# Side-chain swaps in a nanobody against demethylmenaquinone methyltransferase

The target was demethylmenaquinone methyltransferase from Staphylococcaceae.

Target sequence: MQTENRIQTIFNSISDDYDHMNDIISFNQHTIWRNRTNREIFVKPGHQVLDLCCGTGDWTIQLAKNAGADITGLDFSENMLKVAREKTADIENITLVQGDATELPYDNNAFDIITIGFGLRNLPDYEKAVKEFYRVLKPGGQLVILETSNPENALINYGFNIYFGKIMPFLGEKITGSGQEYAWLYESTSNFLSKAELKSMMHTNGYINIKVIPHTFGTAATHIGYKPLEAAM

Starting nanobody, numbered sequentially rather than by an antibody scheme: EVKLVESGGGLVQPGGSLRLSCAASGFTISRFILGWYRQTPGKQRDLVADIDKDGSAAYGDSVKGRFTISRDNTKNTVYLQMNSLKPEDTAVYYCAAIFPSPFNFIYWGQGTQVTVSS

Co-folded model of the target and the binder:
């Protein structure tokens, strides 16, 4: 009885830490990674910026803080965009569009910067998507991909697979009810391109000056590439 | 194992009706946005309809007024009632489950063929 009450008190304390851990892995980590990624994006007045798979608009809002630029957020789900529209109602330089990132409703050379945060792994055809991004980028334009990834180190990856493939889904279900969401995150990350494979795919599709920035032991990465200037081609 | 299995597709005459079902297994749909998308050969997947966890639905312009999306969380299933079918509705119809989070969790079904012809 007293031991059971003490165990319950400890579990409640761990439960608060798990909510914080959720923030670190699900929300705080993505915020930290996005903030680090934003340091590589130099939005200027007059820029046209396309934020793909924008969801409820978190990155779109951050990009829109660069006054004088026009930010377009695009997402597959109209219900996600309903939330984004509510959040962005008072932000004049944001436009939200329902669409398919693999076949964009824009002319060639329309955007200075394209961002995609945690969306590419969910698209049915990564290479078609990356080609489509290239088409709508202006010469000299920047592509920025932020995505979850598998660590390169074999021992770290083994531990990652056990923790995120088994332990986190179990704990997430018991504490936050998010077990299936973590299991999906793990599964889709495990099936996605390696950091090197994504870099290679960008290179074969015409991007230059490709930079890969690993985050949090390689569990996420930012890939940056540029469309060549036509005069330099 | 997470699965979305579409059913109810087939051949139907113009003006006819079909009801698509998408049964989920390996997870519960209650916290997800569920959607129907369609694809014709050589084109992207178009939004047909999606429905939020509270039942709020959105539709593509070409199907508004003719199609109705619904969900039954107790049966772990999402439905698409398609009325007044037209030849341009011919496509493979895909079910999708989307969790609204910063990580954009999306899972796709295998698709079911709908053919509208006389």
């Amino acid at each position: 009885m007293q031991t059971e009450n003490r165990i319950q008190t400890i579990f409640n304390s761990i439960s608060d830490d798990y909510d914080h851990m959720n923030d670190i892995i699900s929300f705080n980590q993505h915020t930290i990674w996005r903030n680090r990624t934003n340091r590589e994006i130099f939005v200027k007045p007059g820029h046209q910026v396309l934020d793909l798979c924008c969801g409820t608009g978190d990155w779109t809002i951050q990009l829109a803080k660069n006054a004088g630029a026009d930010i377009t957020g695009l997402d597959f789900s109209e219900n996600m965009l309903k939330v984004a529209r509510e959040k962005t109602a008072d932000i004049e330089n944001i436009t939200l569009v329902q669409g398919d990132a693999t076949e964009l409703p824009y002319d060639n050379n329309a955007f200075d910067i394209i961002t995609i945060g945690f969306g590419l792994r969910n698209l049915p055809d990564y290479e078609k998507a990356v080609k489509e991004f290239y088409r709508v980028l202006k010469p000299g334009g920047q592509l920025v991909i932020l995505e979850t990834s598998n660590p390169e180190n074999a021992l770290i990856n083994y531990g990652f697979n056990i923790y995120f493939g088994k332990i986190m889904p179990f704990l997430g279900e018991k504490i936050t009810g998010s077990g299936q969401e973590y299991a999906w995150l793990y599964e889709s990350t495990s099936n996605f391109l390696s950091k090197a494979e994504l870099k290679s795919m960008m290179h074969t599709n015409g991007y230059i000056n490709i930079k890969v920035i690993p985050h949090t032991f390689g569990t996420a990465a930012t890939h940056i590439g540029y469309k060549p200037l036509e005069a330099a081609m | 194992e997470v699965k979305l299995v579409e059913s109810g597709g087939g051949l139907v005459q113009p003006g006819g009706s079909l009801r698509l079902s998408c049964a989920a297994s390996g997870f519960t749909i209650s916290r997800f946005i569920l959607g129907w998308y369609r694809q014709t050969p050589g084109k992207q997947r178009d939004l047909v309809a999606d429905i939020d966890k509270d039942g709020s639905a959105a539709y593509g312009d070409s199907v508004k007024g003719r199609f109705t999306i619904s969900r039954d969380n107790t049966k772990n299933t999402v439905y698409l009632q398609m009325n007044s079918l037209k030849p341009e509705d011919t496509a493979v119809y895909y079910c999708a489950a989307i969790f609204p989070s910063p990580f954009n969790f999306i899972y796709w079904g295998q698709g079911t063929q709908v053919t509208v012809s006389s």

All structures and binding effects described here were predicted by computation, and none was measured.

1. Ala58Leu, in CDR2, was predicted to be harmful. Alanine had rested against the target's Glu78. Leucine reached Asn79 as well, but the binder's Asp50 lost its backbone hydrogen bond to that asparagine, suggesting that the extra bulk disturbed the neighboring polar contacts. The starting design remained the parent.

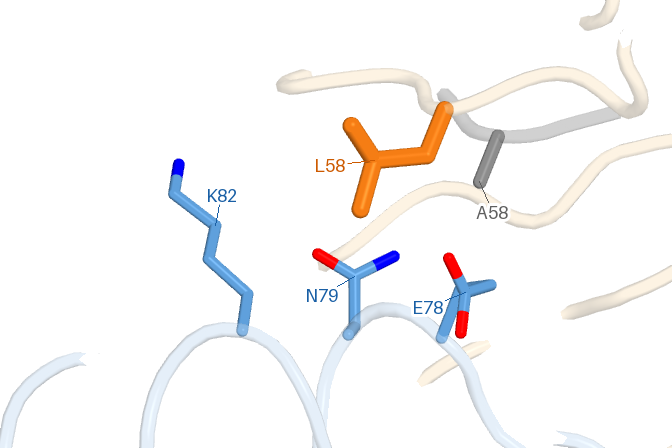
Ala58Leu, with the old side chain in gray, the new one in orange, and target residues Glu78, Asn79 and Lys82 in blue. Throughout, dashed lines are the polar contacts of just the one model drawn; a bond that most other predictions lack is treated as absent in the text.

2. The CDR1 swap Ile33Leu came out behind in the prediction. Isoleucine had lain against the target's Asn79 and Met80. Its branching may have suited that surface, but the variant could not be placed reliably, so the cause stayed uncertain.

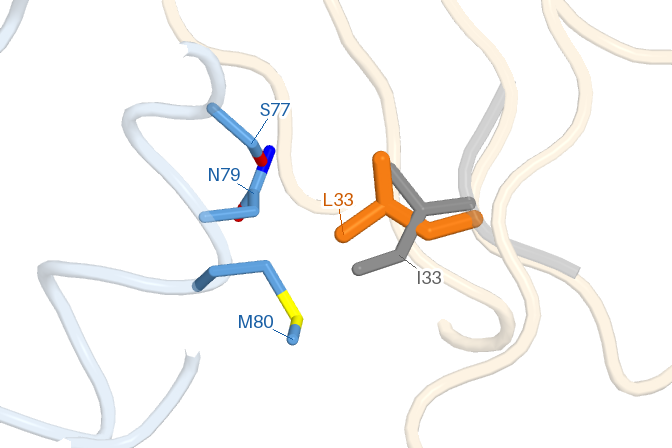
Ile33Leu with target residues Ser77, Asn79 and Met80.

3. Together, Phe32Ile in CDR1 and Phe103Val in CDR3 were computed to be strongly unfavorable. In the parent, Phe32 met the target's Trp184, while Phe103 sat among its Ser26, His30, Trp33, Phe118, Thr148 and Leu185. No trustworthy binding geometry emerged without the two rings, and this variant could not divide the blame between them.

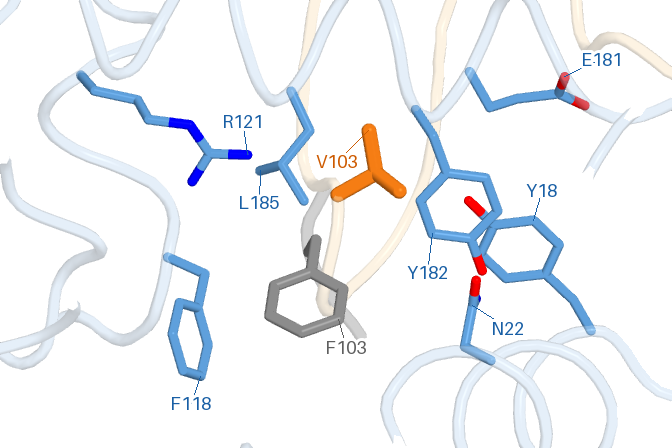
Phe103Val with target residues including Tyr18, Phe118, Arg121 and Leu185.

4. With Ile106Val in CDR3, the nanobody was expected to be a stronger binder. Valine kept the contact with the target's Asn122 and added Phe76. Elsewhere, the binder's Phe99 reached the target's Tyr18, while its Arg31 lost a salt bridge to the target's Glu181. The shorter side chain may have let the loop settle more comfortably. This variant became the parent.

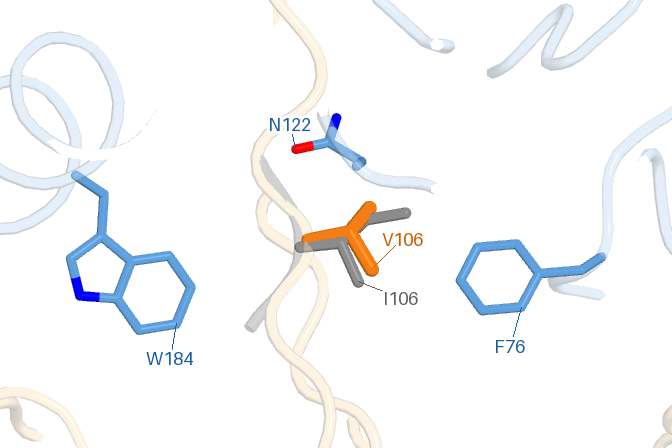
Ile106Val with target residues Phe76, Asn122 and Trp184.

5. Arg31Tyr, in CDR1, was far inferior by the score. Arginine had both leaned on the target's Tyr18 and hydrogen-bonded to it, whereas tyrosine stayed in contact without the bond. A flexible, positively charged donor probably suited this spot near the target's Glu181 better than a rigid ring.

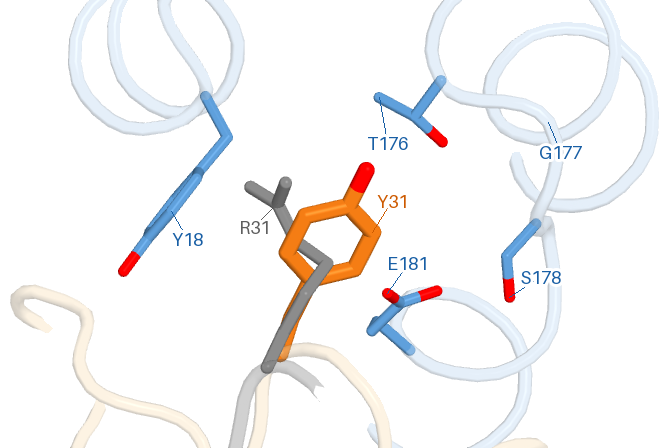
Arg31Tyr with target residues Tyr18, Thr176, Gly177, Ser178 and Glu181.

6. The prediction put Asp52Leu, in CDR2, about level with the parent. The nanobody shifted on the target, and residue 52 left Asn79 for the target's Arg6, Thr9 and Ile10. The binder's Arg31 and Asp50 gained salt bridges to Glu181 and Arg6, respectively, but its Val2, Ile33 and Tyr37 each gave up an interaction. Gains and losses apparently canceled, and the swap was not kept.

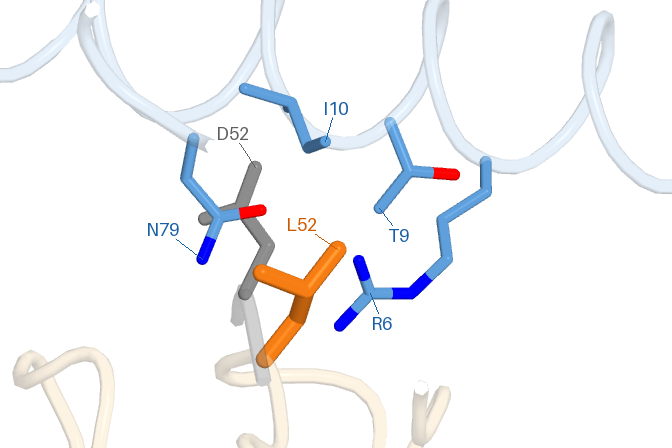
Asp52Leu with target residues Arg6, Thr9, Ile10 and Asn79.

7. Phe103Val on its own was predicted to be very harmful. Valine still touched the target's His30, Phe118 and Leu185, but no longer reached Ser26, Trp33 or Thr148, and the backbone hydrogen bond to Arg121 disappeared. The binder's Val106 gained a hydrogen bond while its Asn104 lost one. This largely aromatic and hydrophobic pocket seemed to need a large ring to fill it.

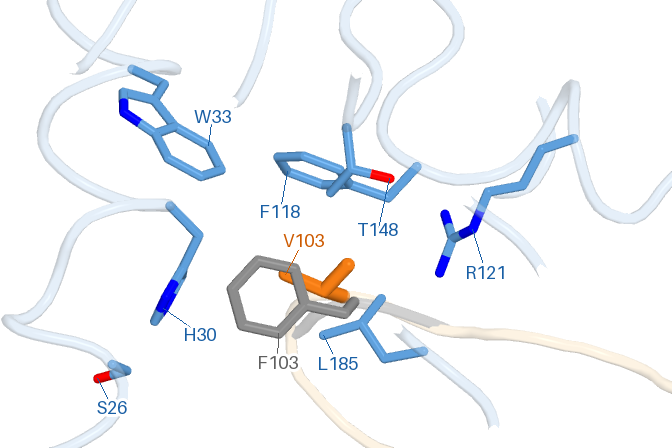
Phe103Val with target residues including His30, Trp33, Phe118, Thr148 and Leu185.

8. Ala58Asp gave what was expected to be a weaker binder. Aspartate formed a salt bridge with the target's Lys82, but it also sat against the like-charged Glu78, and the binder's Asp50 lost hydrogen bonds to the target's Ser77 and Asn79. As with leucine, a new contact here appeared to come at the expense of Asp50.

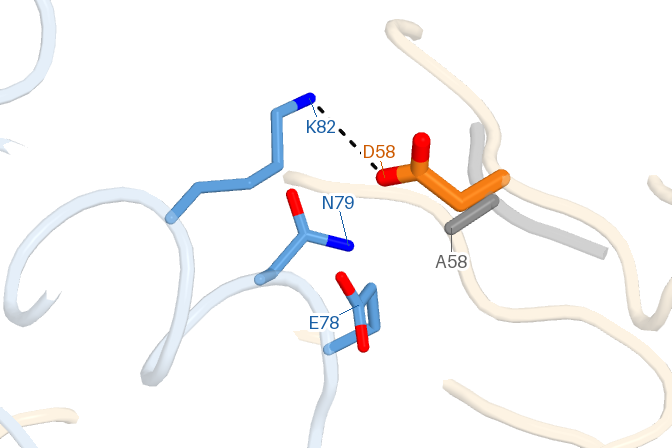
Ala58Asp with target residues Glu78, Asn79 and Lys82.

9. At the base of CDR3, Ala97Tyr was predicted to be harmless but no improvement. Neither residue held a lasting contact with the target, so the ring added no evident grip. The binder's Asn104 and Phe105 each lost an interaction without clear cost, and the parent kept its alanine.

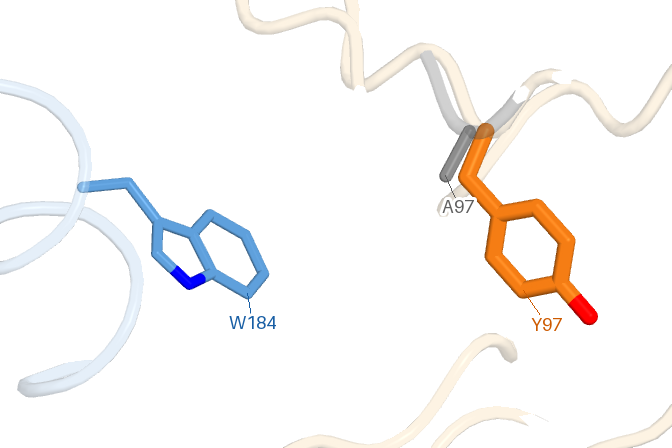
Ala97Tyr with target residue Trp184.

10. The CDR3 variant Ile98Asp came out far behind in the prediction. Isoleucine had made a hydrophobic contact with the target's Phe76. Aspartate gave that up and brought a negative charge close to the target's Asp75, so lost packing and repulsion probably both contributed.

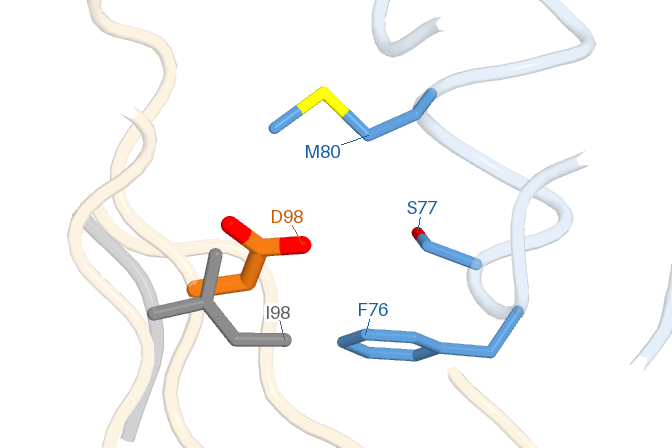
Ile98Asp with target residues Phe76, Ser77 and Met80.

11. The paired CDR2 swaps Ala57Arg and Ala58Lys were computed to be highly unfavorable. Residue 57 had no persistent target contact before or after. Lys58 lay against the target's Glu78, as alanine had, but formed no salt bridge despite the opposite charge. The contacts did not explain so large a drop.

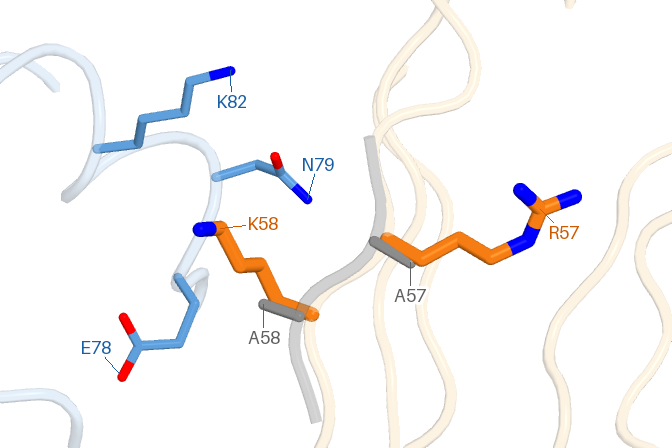
Ala57Arg and Ala58Lys with target residues Glu78, Asn79 and Lys82.

12. Asp52Asn in CDR2, combined with Ser101Gly in CDR3, was superior by the score. Residue 52 stayed against the target's Asn79, and residue 101 made no consistent contact in either form. The binder's Val106 gained a backbone hydrogen bond to the target's Asn122, while its Asn104 lost one to the backbone of Phe118. Removing a charge or freeing the loop could have helped, but neither swap was tested alone. Both passed into the new parent.

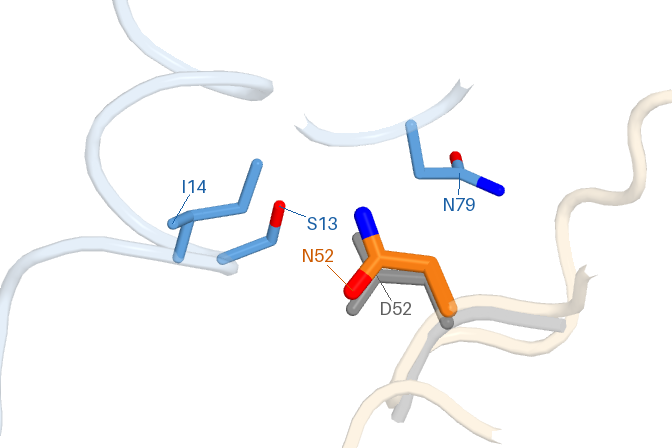
Asp52Asn with target residues Ser13, Ile14 and Asn79.

13. Phe105Tyr, in CDR3, was computed to be unfavorable. Phenylalanine had nestled against the target's Met21, Trp184 and Leu185. Tyrosine kept Trp184 but exchanged the other two for Ser188, as though its hydroxyl had drawn the ring away from the hydrophobic patch.

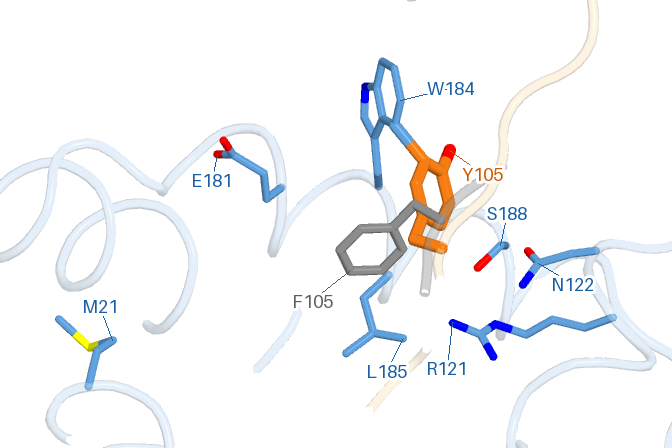
Phe105Tyr with target residues including Met21, Trp184, Leu185 and Ser188.

14. In CDR2, Ser56Gly was predicted to be helpful. Serine had only grazed the target's Asn79, whereas glycine made a backbone hydrogen bond to it, and the binder's Asn52 now bonded to it too. The binder's Arg31 and Gln44 also gained hydrogen bonds, to the target's Gly177 and Glu103. Glycine allows backbone angles that other residues resist, which may have let the turn close around Asn79. This variant became the parent.

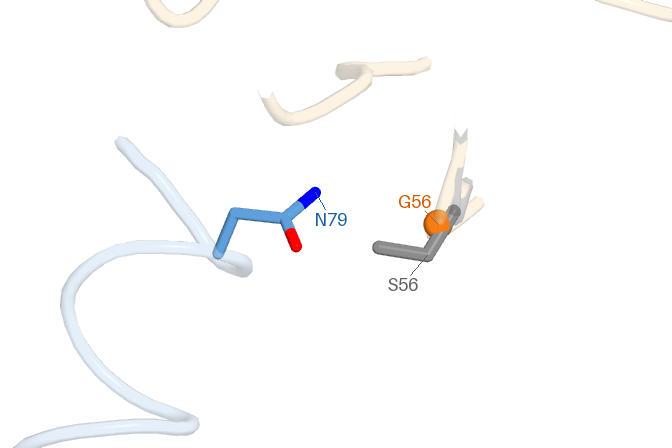
Ser56Gly with target residue Asn79.

15. Ile51Val in CDR2 with Phe105His in CDR3 was computed to be about neutral. Residue 51 still just brushed the target's Asn79, histidine preserved the ring contact with Trp184, and the binder's Phe103 regained its backbone hydrogen bond to the target's Arg121. Since a polar ring was tolerated in this pair, tyrosine's earlier trouble may have owed more to length than to polarity. Neither swap was carried forward.

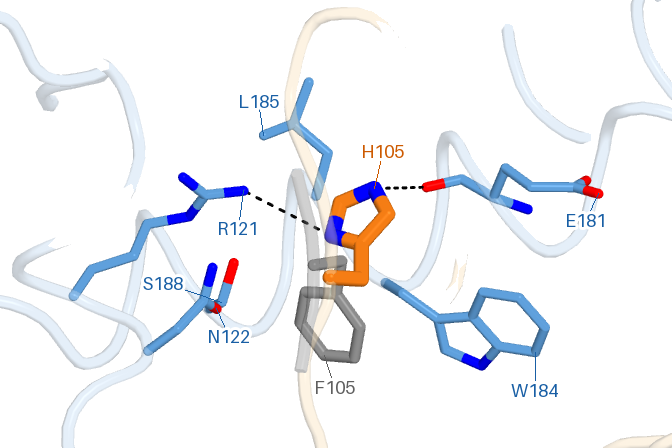
Phe105His with target residues including Glu181, Trp184, Leu185 and Ser188.

16. Ala57Arg alone left the prediction essentially unchanged. Alanine had skimmed the target's Asn79 and Lys82. Arginine bonded to Lys82 through its backbone, while the binder's Asp50 lost its packing against the target's Glu78. The result pointed to Lys58, or the combination, as the problem in variant 11, although the parent had changed since then. The swap was not kept.

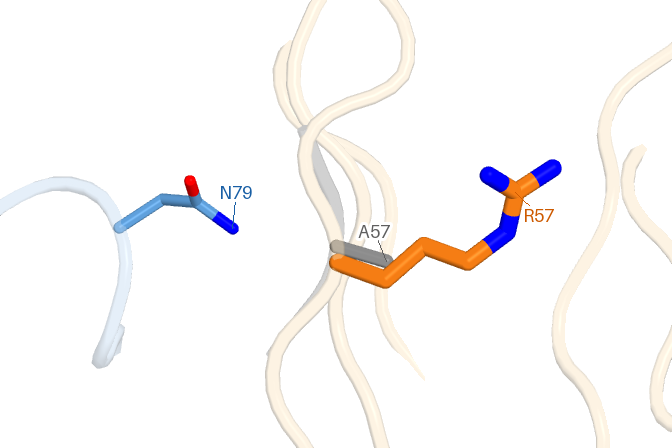
Ala57Arg with target residue Asn79.

17. The Ile51Pro variant was expected to be a much weaker binder. A marginal contact with the target's Asn79 became a backbone hydrogen bond, but the binder's Ile33, Gln44 and Leu47 lost interactions with the target's Met80, Glu103 and Gln98, respectively. Proline restricts the backbone and lacks an amide hydrogen, so it may have distorted the strand leading into the CDR2 turn.

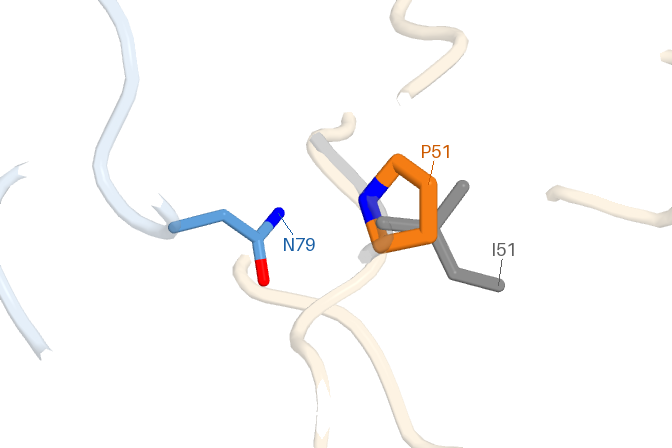
Ile51Pro with target residue Asn79.

The best design was variant 14, which carried Asp52Asn, Ser56Gly, Ser101Gly and Ile106Val. It came out far ahead of the starting nanobody in the prediction, with a confidently modelled interface.

Final sequence: EVKLVESGGGLVQPGGSLRLSCAASGFTISRFILGWYRQTPGKQRDLVADINKDGGAAYGDSVKGRFTISRDNTKNTVYLQMNSLKPEDTAVYYCAAIFPGPFNFVYWGQGTQVTVSS

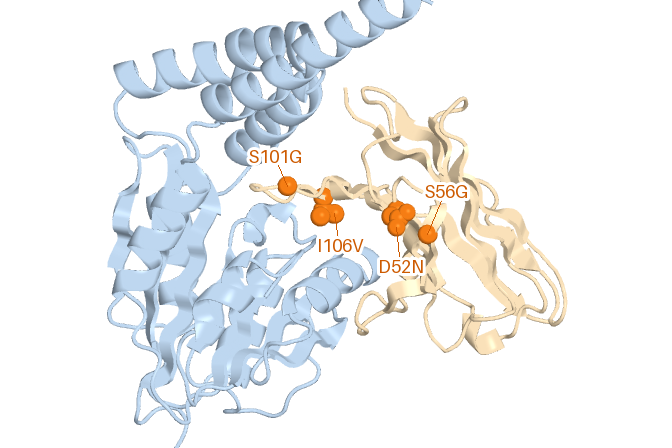
The final complex, with the target in pale blue, the binder in pale orange and the side chains that differ from the start as orange spheres.

Against this target, the predictions favored a hydrophobic CDR3. The binder's Phe103 supplied a large aromatic ring for the pocket formed by the target's His30, Trp33, Phe118, Thr148 and Leu185. Its aliphatic Ile98 and Val106 met the target's Phe76, with valine preferred to isoleucine at 106. A compact ring at binder position 105 joined Phe27, Phe32 and Tyr107 around the target's Trp184. The framework also contributed, notably Tyr37 and Trp108 against the target's Phe76, though those positions were never varied.

On the polar side, the predictions favored arginine at binder position 31, reaching the target's Gly177, Ser178 and Glu181. They also favored a CDR2 that hydrogen-bonded to the target's Asn79 through Asp50, Asn52 and Gly56, with Ile33 alongside and a small alanine at 58. The binder changes to avoid were a small side chain at 103, a negative charge at 98, tyrosine at 31 or 105, leucine at 33, proline at 51 and added bulk at 58. Every retained swap left the side chain smaller or about the same size, suggesting that this interface gained more from a better fit than from added bulk.